User: How does this 86-residue minibinder sit on its target, a PhzF family phenazine biosynthesis protein from Bilophila?

Target: MPNCTFHIVDAFTAVPFTGNPCAVVTDADGIEPADMLRIARETNAPETAFVLASDKADVRVRYFMPRGEIPFAGHPTIATGHLLRELGVLKPGTARFEFAIGVLPVDIRPDRVIMTQPPAVTDTCADAGTTAQALGLQASDLREGFPCQLMRGGVSFLMVPVRELAALRRINMDRPALKAVLAPLGVSAAYVFAPEGVEPETDVHARLIDPDNAGEDPFTGSAAGCMASYMHAHGLCSGTRIRLEQGHILDRPGTGELELILASDSGKLDAVRLGGTAVSSASGTLRW

Starting design: RRFLTEEEIVEILKKVGVDVDDYNAFLHKWENDEGDFVYQLNAKNKKEEKEIYVVDDEKEGIYRIYIVTLDRKGNMKYEPKELKQD

Predicted starting complex, target first:
Amino acid sequence: MPNCTFHIVDAFTAVPFTGNPCAVVTDADGIEPADMLRIARETNAPETAFVLASDKADVRVRYFMPRGEIPFAGHPTIATGHLLRELGVLKPGTARFEFAIGVLPVDIRPDRVIMTQPPAVTDTCADAGTTAQALGLQASDLREGFPCQLMRGGVSFLMVPVRELAALRRINMDRPALKAVLAPLGVSAAYVFAPEGVEPETDVHARLIDPDNAGEDPFTGSAAGCMASYMHAHGLCSGTRIRLEQGHILDRPGTGELELILASDSGKLDAVRLGGTAVSSASGTLRW
Amino acid sequence: RRFLTEEEIVEILKKVGVDVDDYNAFLHKWENDEGDFVYQLNAKNKKEEKEIYVVDDEKEGIYRIYIVTLDRKGNMKYEPKELKQD
């Protein structure tokens, strides 16, 4: 009877049952892809990671949503990197992860896992009044002097800076209106962020607002990278580090740390690093 | 050695039966740790969204292509494809 060991790992948090959950199946060599999909349906986490041996990297991973395989994702990588360090499979240092899209570096630290992404690029602005209205906000809730702006990256998002944390709690999406704002931009969601958080050390608190999603993503690493690029482009960073909160509205508070990697000669944004802690909340054996 | 243009990537996709001409699309380019060029294309129209990766596997002489399609009803399709380089 085949079996495997699985773990539930919550990314971007040190507190179980918060942050962004991922199932991780260790030692998944010999599991057929059809069974990987069945296991992902059974765990029913947003993603399930399968850890495999690699002949060209330190580890190989495959990621499945309950509905199918995906070639790459951010928070499952944070969760997997954390777990493999905890289990002694990976040591602190730069690990090489083999994905469908090739080998990528993952920085394994004693206290967190860090991924690097290319910077996003500024593009077209959306009308502020229309965007505020679509979010159930007043135009005065938006951060004055800063546009609602499309950021194009690996995944692209509309950036919507608001004045204060309380504005995020007031969001009441008009779904057709928000679709009308997003469709011409070719994006699925707005990342709405305030220059403060629940914790005094937080620089930014964010929400991902998606008119086609019944749920809300607890912590969206790709959008966070777009936001970091936006903040750099608009002079909103006091240094190179941004402490981010997301997920509190879902009672899954998450935190992450963004670092801007600037070219030494020009100050041009070369990369965005996203770091997060994680915590294992469950483990067990699957049999089939 | 240079990155391919968006037009060239769109042509590669057409050769494997993926047409994004009627989508609002943006191409993001980067290099993986093996030195392969990776092209990430987000393409969206009124009925669906595609997340597409094209990996220029120069060593093997192929493009490895991965397409994830998500429609408005929440149905998801994952399609890995290959195209031999000329």

Expert: It lays five strands across a site made largely of loops. Its first two strands run past target Gly186 and Gly154, with binder Trp30 against target Ile101, Leu104 and Pro118. The loop between them meets the target strand at Val103. On the later strands, binder Tyr53, Tyr66, Val68 and Tyr78 gather around target Pro71. Every structure and outcome discussed here is a computational prediction, not a measurement.

User: With that as the parent sequence, what does Tyr78His do?

Expert: It ranks far lower. Tyr78, on the binder's fifth strand, rests against target Glu69 and Pro71. Histidine hydrogen bonds to Glu69 but lets go of Pro71, and binder Arg64 loses its hydrogen bond to the backbone of target Ala100. Aromatic rings often stack well on proline, so the new polar bond is probably a poor trade.

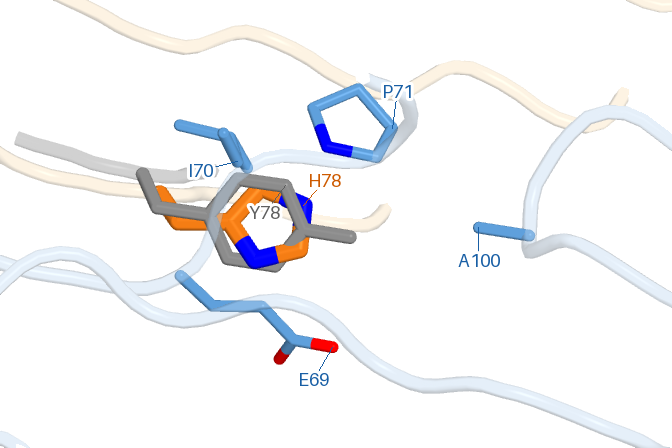
Tyr78His is shown with the old side chain in gray, the new one in orange, and target Glu69, Ile70, Pro71 and Ala100 in blue. Only one of the repeated predictions is pictured each time, with dashes for its possible hydrogen bonds; the text counts only contacts that most of the models share.

User: What about Asn24Lys, on the first strand?

Expert: The ranking is essentially unchanged, so Asn24 stays. Both residues hydrogen bond to the backbone of target Pro184 and touch Gly186. Lysine also leans on Pro184, and binder Phe26 picks up target Leu150, Leu185 and Gly186, yet the added contacts bring no predicted benefit.

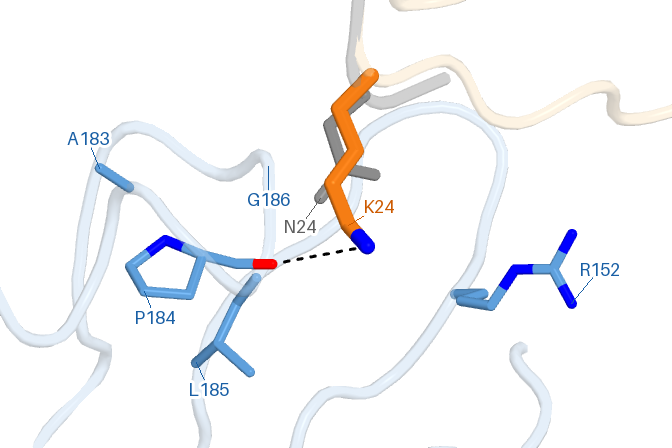
Asn24Lys appears beside target Arg152, Pro184, Leu185 and Gly186.

User: And Arg72Asn, in the loop before the fifth strand?

Expert: It ranks about level and is not carried forward. Arginine forms a salt bridge with target Asp212, whereas asparagine finds no lasting partner. Binder Lys44 also loses its hydrogen bond to the backbone of target Val187. Both interactions seem dispensable.

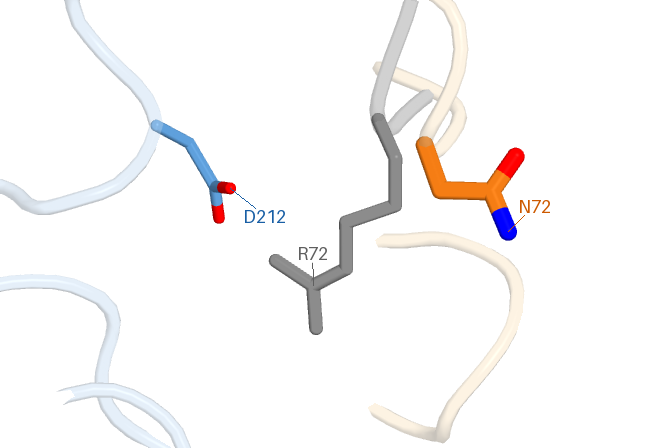
Arg72Asn is drawn with target Asp212.

User: How does His28Asn fare on the first strand?

Expert: This swap is expected to hurt. His28 lies against target Pro118, Gly153 and Gly154, which the smaller asparagine only grazes. Binder Phe26 gains target Val121, but Trp30 comes away from target Ile101 and Leu104. Asparagine may be too short to fill the space between these loops.

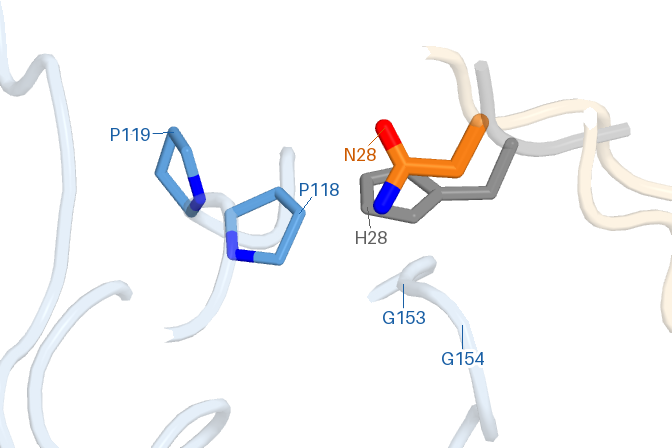
His28Asn is shown among target Pro118, Pro119, Gly153 and Gly154.

User: What happens with Asp33Leu, in the loop after that strand?

Expert: It ranks higher and becomes the parent sequence. Aspartate touches target Val103 and Pro105 and forms a salt bridge with Arg96. Leucine gives up the bridge, keeps the other contacts and the backbone hydrogen bond to Val103, and adds target Leu104. Covering this nonpolar stretch of strand appears to be worth more than the charge pair.

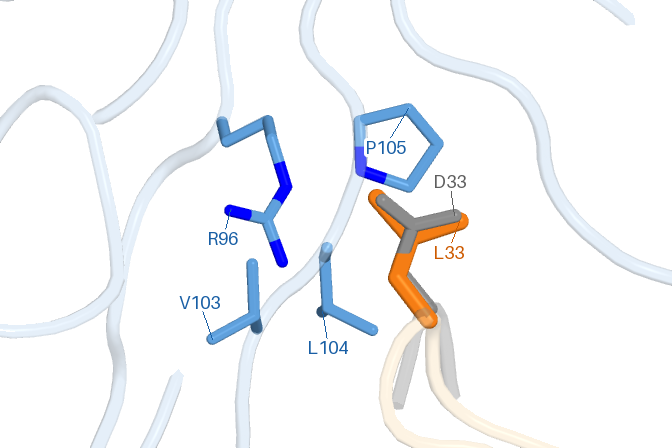
Asp33Leu appears with target Arg96, Val103, Leu104 and Pro105.

User: From that parent sequence, what does Leu33His do?

Expert: It underperforms badly in silico. The backbone bond to target Val103 survives, as does contact with Val103 and Pro105, but target Leu104 is lost, and binder Tyr66 separates from target Ile101. The flat, polar ring probably suits this patch less well, though those modest changes hardly explain so large a drop.

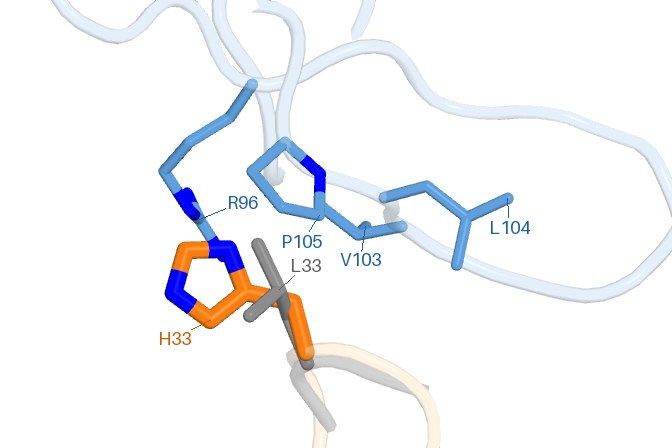
Leu33His is drawn near target Arg96, Val103, Leu104 and Pro105.

User: And Leu33Trp?

Expert: Tryptophan ranks lower than leucine. It keeps the backbone bond and the contacts with target Val103 and Pro105, and spreads to Thr94 and Arg96, but it too misses Leu104. That suggests shape matters more here than hydrophobic bulk.

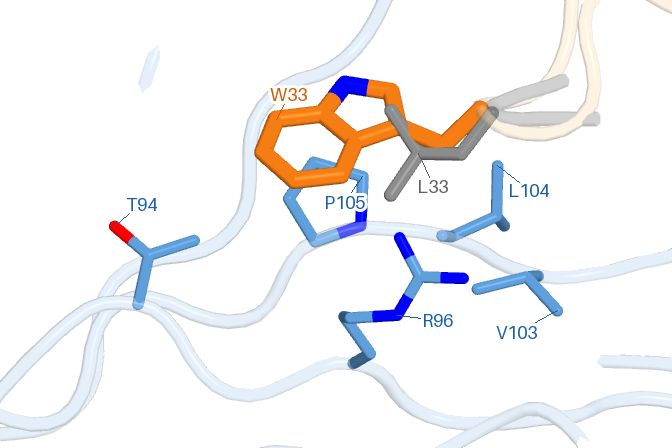
Leu33Trp is shown with target Thr94, Arg96, Val103, Leu104 and Pro105.

User: What does a round with His28Gln give?

Expert: It outperforms the parent sequence in silico, so Gln28 is carried forward with Leu33. Like histidine, glutamine lies against target Pro118 and Gly153, and it also hydrogen bonds to the backbones of Pro119 and Gly154. Nearby, binder Asn24 gains a hydrogen bond to target Arg152, and binder Phe26 meets target Gly153. Being a carbon longer than asparagine probably lets glutamine bring its amide to the target backbone.

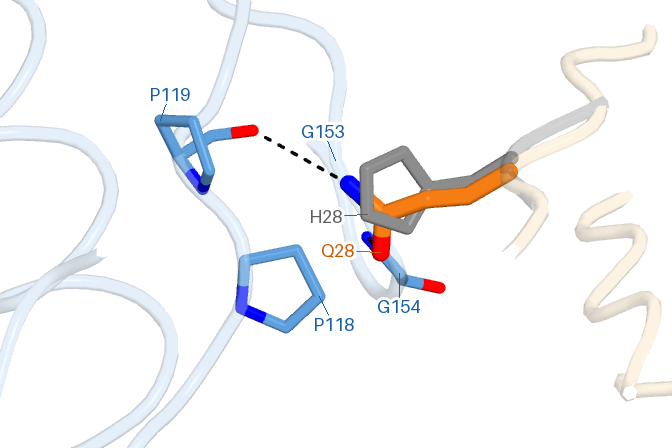
His28Gln appears among target Pro118, Pro119, Gly153 and Gly154.

User: What about Glu49Leu, on the third strand?

Expert: It is expected to make little difference, and Glu49 stays. Glutamate hydrogen bonds to target Ser188, which leucine only brushes. Binder Arg72 also ends up near the like charge of target Lys179. Neither change seems to matter much.

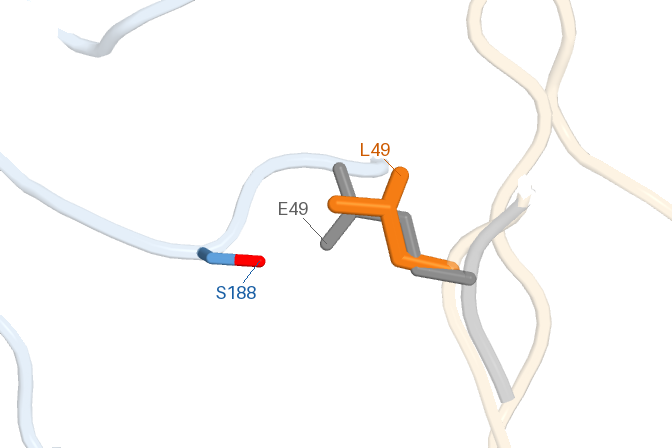
Glu49Leu is drawn beside target Ser188.

User: How does Leu33Lys compare with the parent sequence?

Expert: It ranks much lower. Leucine's hold on target Val103, Leu104 and Pro105 disappears, backbone bond included, and lysine settles on nothing in its place. Binder Gln28 loses its hydrogen bonds, and Trp30 trades target Ile101 for Phe72. A new bond from binder Asn32 to the backbone of target Val103 does not make up for this. A positive charge is plausibly unwelcome on a nonpolar patch beside target Arg96.

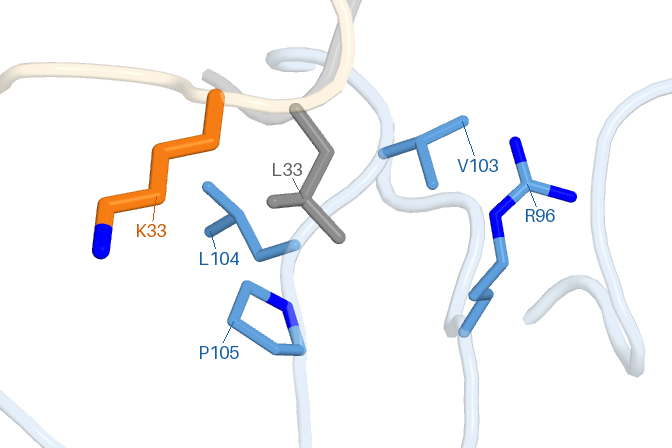
Leu33Lys is shown near target Arg96, Val103, Leu104 and Pro105.

User: And Met76Leu, on the fifth strand?

Expert: The two perform about equally in silico, so methionine remains. It touches target Met65, Arg67, Gly68 and Ile70, while the shorter leucine reaches only Arg67 and Gly68. Elsewhere, binder Asn24 gains a hydrogen bond to the backbone of target Leu185. Methionine's extra reach does not look essential.

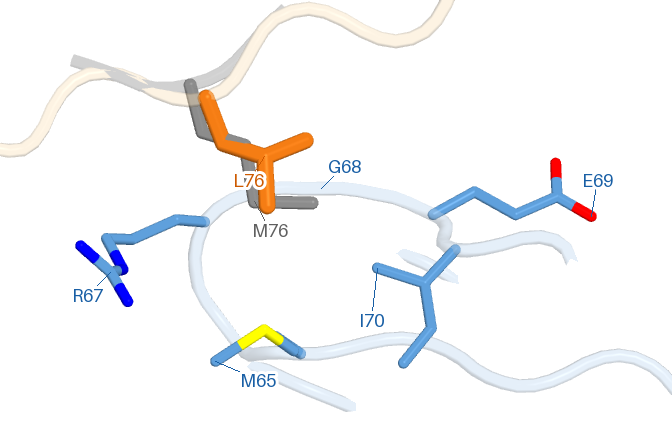
Met76Leu appears with target Met65, Arg67, Gly68 and Ile70.

User: What does Glu34Ile do, beside Leu33 in the binder's loop?

Expert: It is expected to hurt. Glutamate forms a salt bridge with target Lys56 and a hydrogen bond to the backbone of Val103, while isoleucine keeps only nonpolar contact with Val103. Binder Tyr66 also loses target Ile101, although binder Asn24 again bonds to target Leu185. Unlike its neighbor, this position seems to benefit from polar interactions.

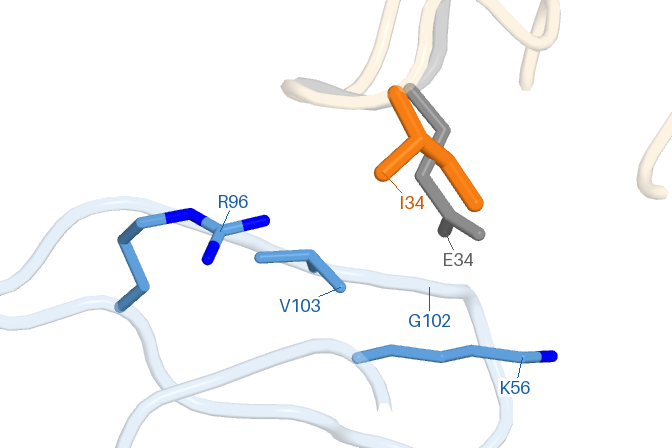
Glu34Ile is drawn with target Lys56, Arg96, Gly102 and Val103.

User: How does Tyr78Gly fare?

Expert: It underperforms in silico. With no side chain, the position leaves target Glu69 and Pro71. Binder Arg64, Tyr66 and Val68 also lose their links to target Ala100, Ile101 and Ile70, respectively, while binder Asn24 gains the bond to target Leu185. The tyrosine may help seat the neighboring strand as well as covering the proline.

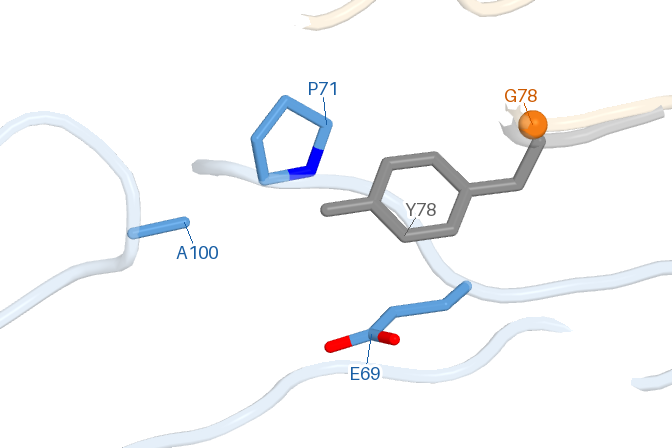
Tyr78Gly is shown beside target Glu69, Pro71 and Ala100.

User: What about Tyr53Arg, on the third strand?

Expert: This swap ranks far below the parent sequence. Tyr53 spans target Pro71 and Ile101. With arginine, the binder cannot be placed reliably, so there are no new contacts to interpret. One likely cause is that a flexible, charged side chain replaces a ring in a nonpolar cluster.

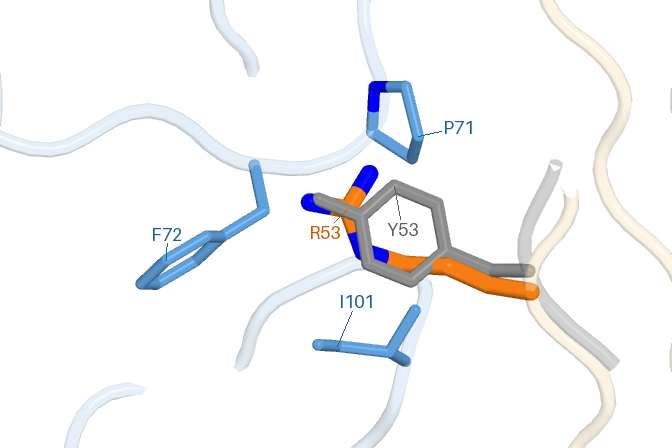
Tyr53Arg appears with target Pro71, Phe72 and Ile101.

User: And Tyr78Gln?

Expert: Glutamine ranks lower. It stays against target Glu69 but misses Pro71, and binder Tyr66 and Val68 lose target Ile101 and Ile70, respectively. A salt bridge gained between binder Arg72 and target Asp212 does not compensate. Histidine, glycine and glutamine all give up Pro71, which points to that contact as tyrosine's contribution, though it does not explain why histidine costs the most.

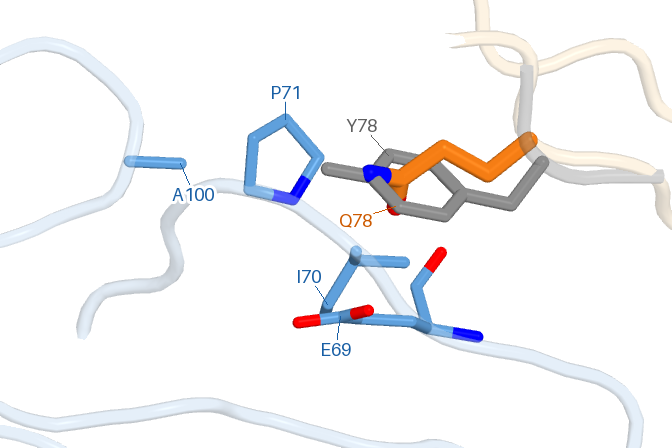
Tyr78Gln is drawn near target Glu69, Ile70, Pro71 and Ala100.

User: Which design comes out best overall?

Expert: The one carrying Asp33Leu and His28Gln. It ranks far higher than the starting design, and its interface is predicted with confidence.

Final design: RRFLTEEEIVEILKKVGVDVDDYNAFLQKWENLEGDFVYQLNAKNKKEEKEIYVVDDEKEGIYRIYIVTLDRKGNMKYEPKELKQD

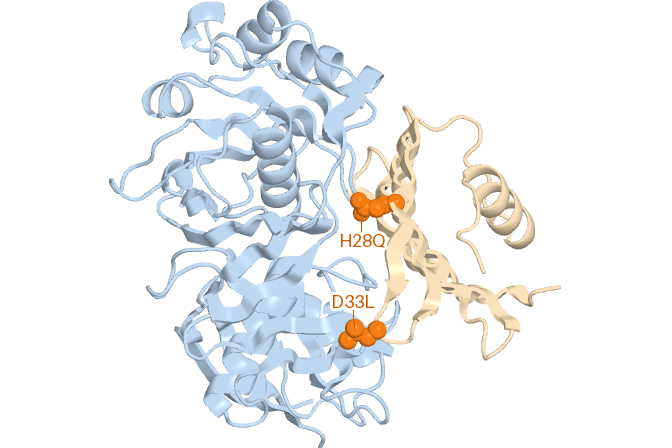
The whole complex shows the target in pale blue and the binder in pale orange, with the side chains from His28Gln and Asp33Leu as orange spheres.

User: What does this target want from a binder?

Expert: The predictions favor nonpolar cover for target Pro71 and Ile101, with tyrosine rings at binder positions 53 and 78. Binder Trp30, Val55, Tyr66 and Val68 share that surface, although no swap tests them. At binder position 33 they favor a medium-sized aliphatic side chain, with leucine the only residue tried that reaches target Leu104.

Polar groups are favored where they meet particular partners: glutamine at binder position 28 for the backbones of target Pro119 and Gly154, and glutamate at 34 for target Lys56 and the Val103 backbone. Binder positions 24, 49, 72 and 76 each tolerate the one swap tried, so gaining or losing a contact is not enough to judge a design.

The predictions argue against charged, polar or oversized residues at 33, a short amide at 28, isoleucine in place of the acid at 34, arginine at 53, and replacements at 78 that lose touch with target Pro71.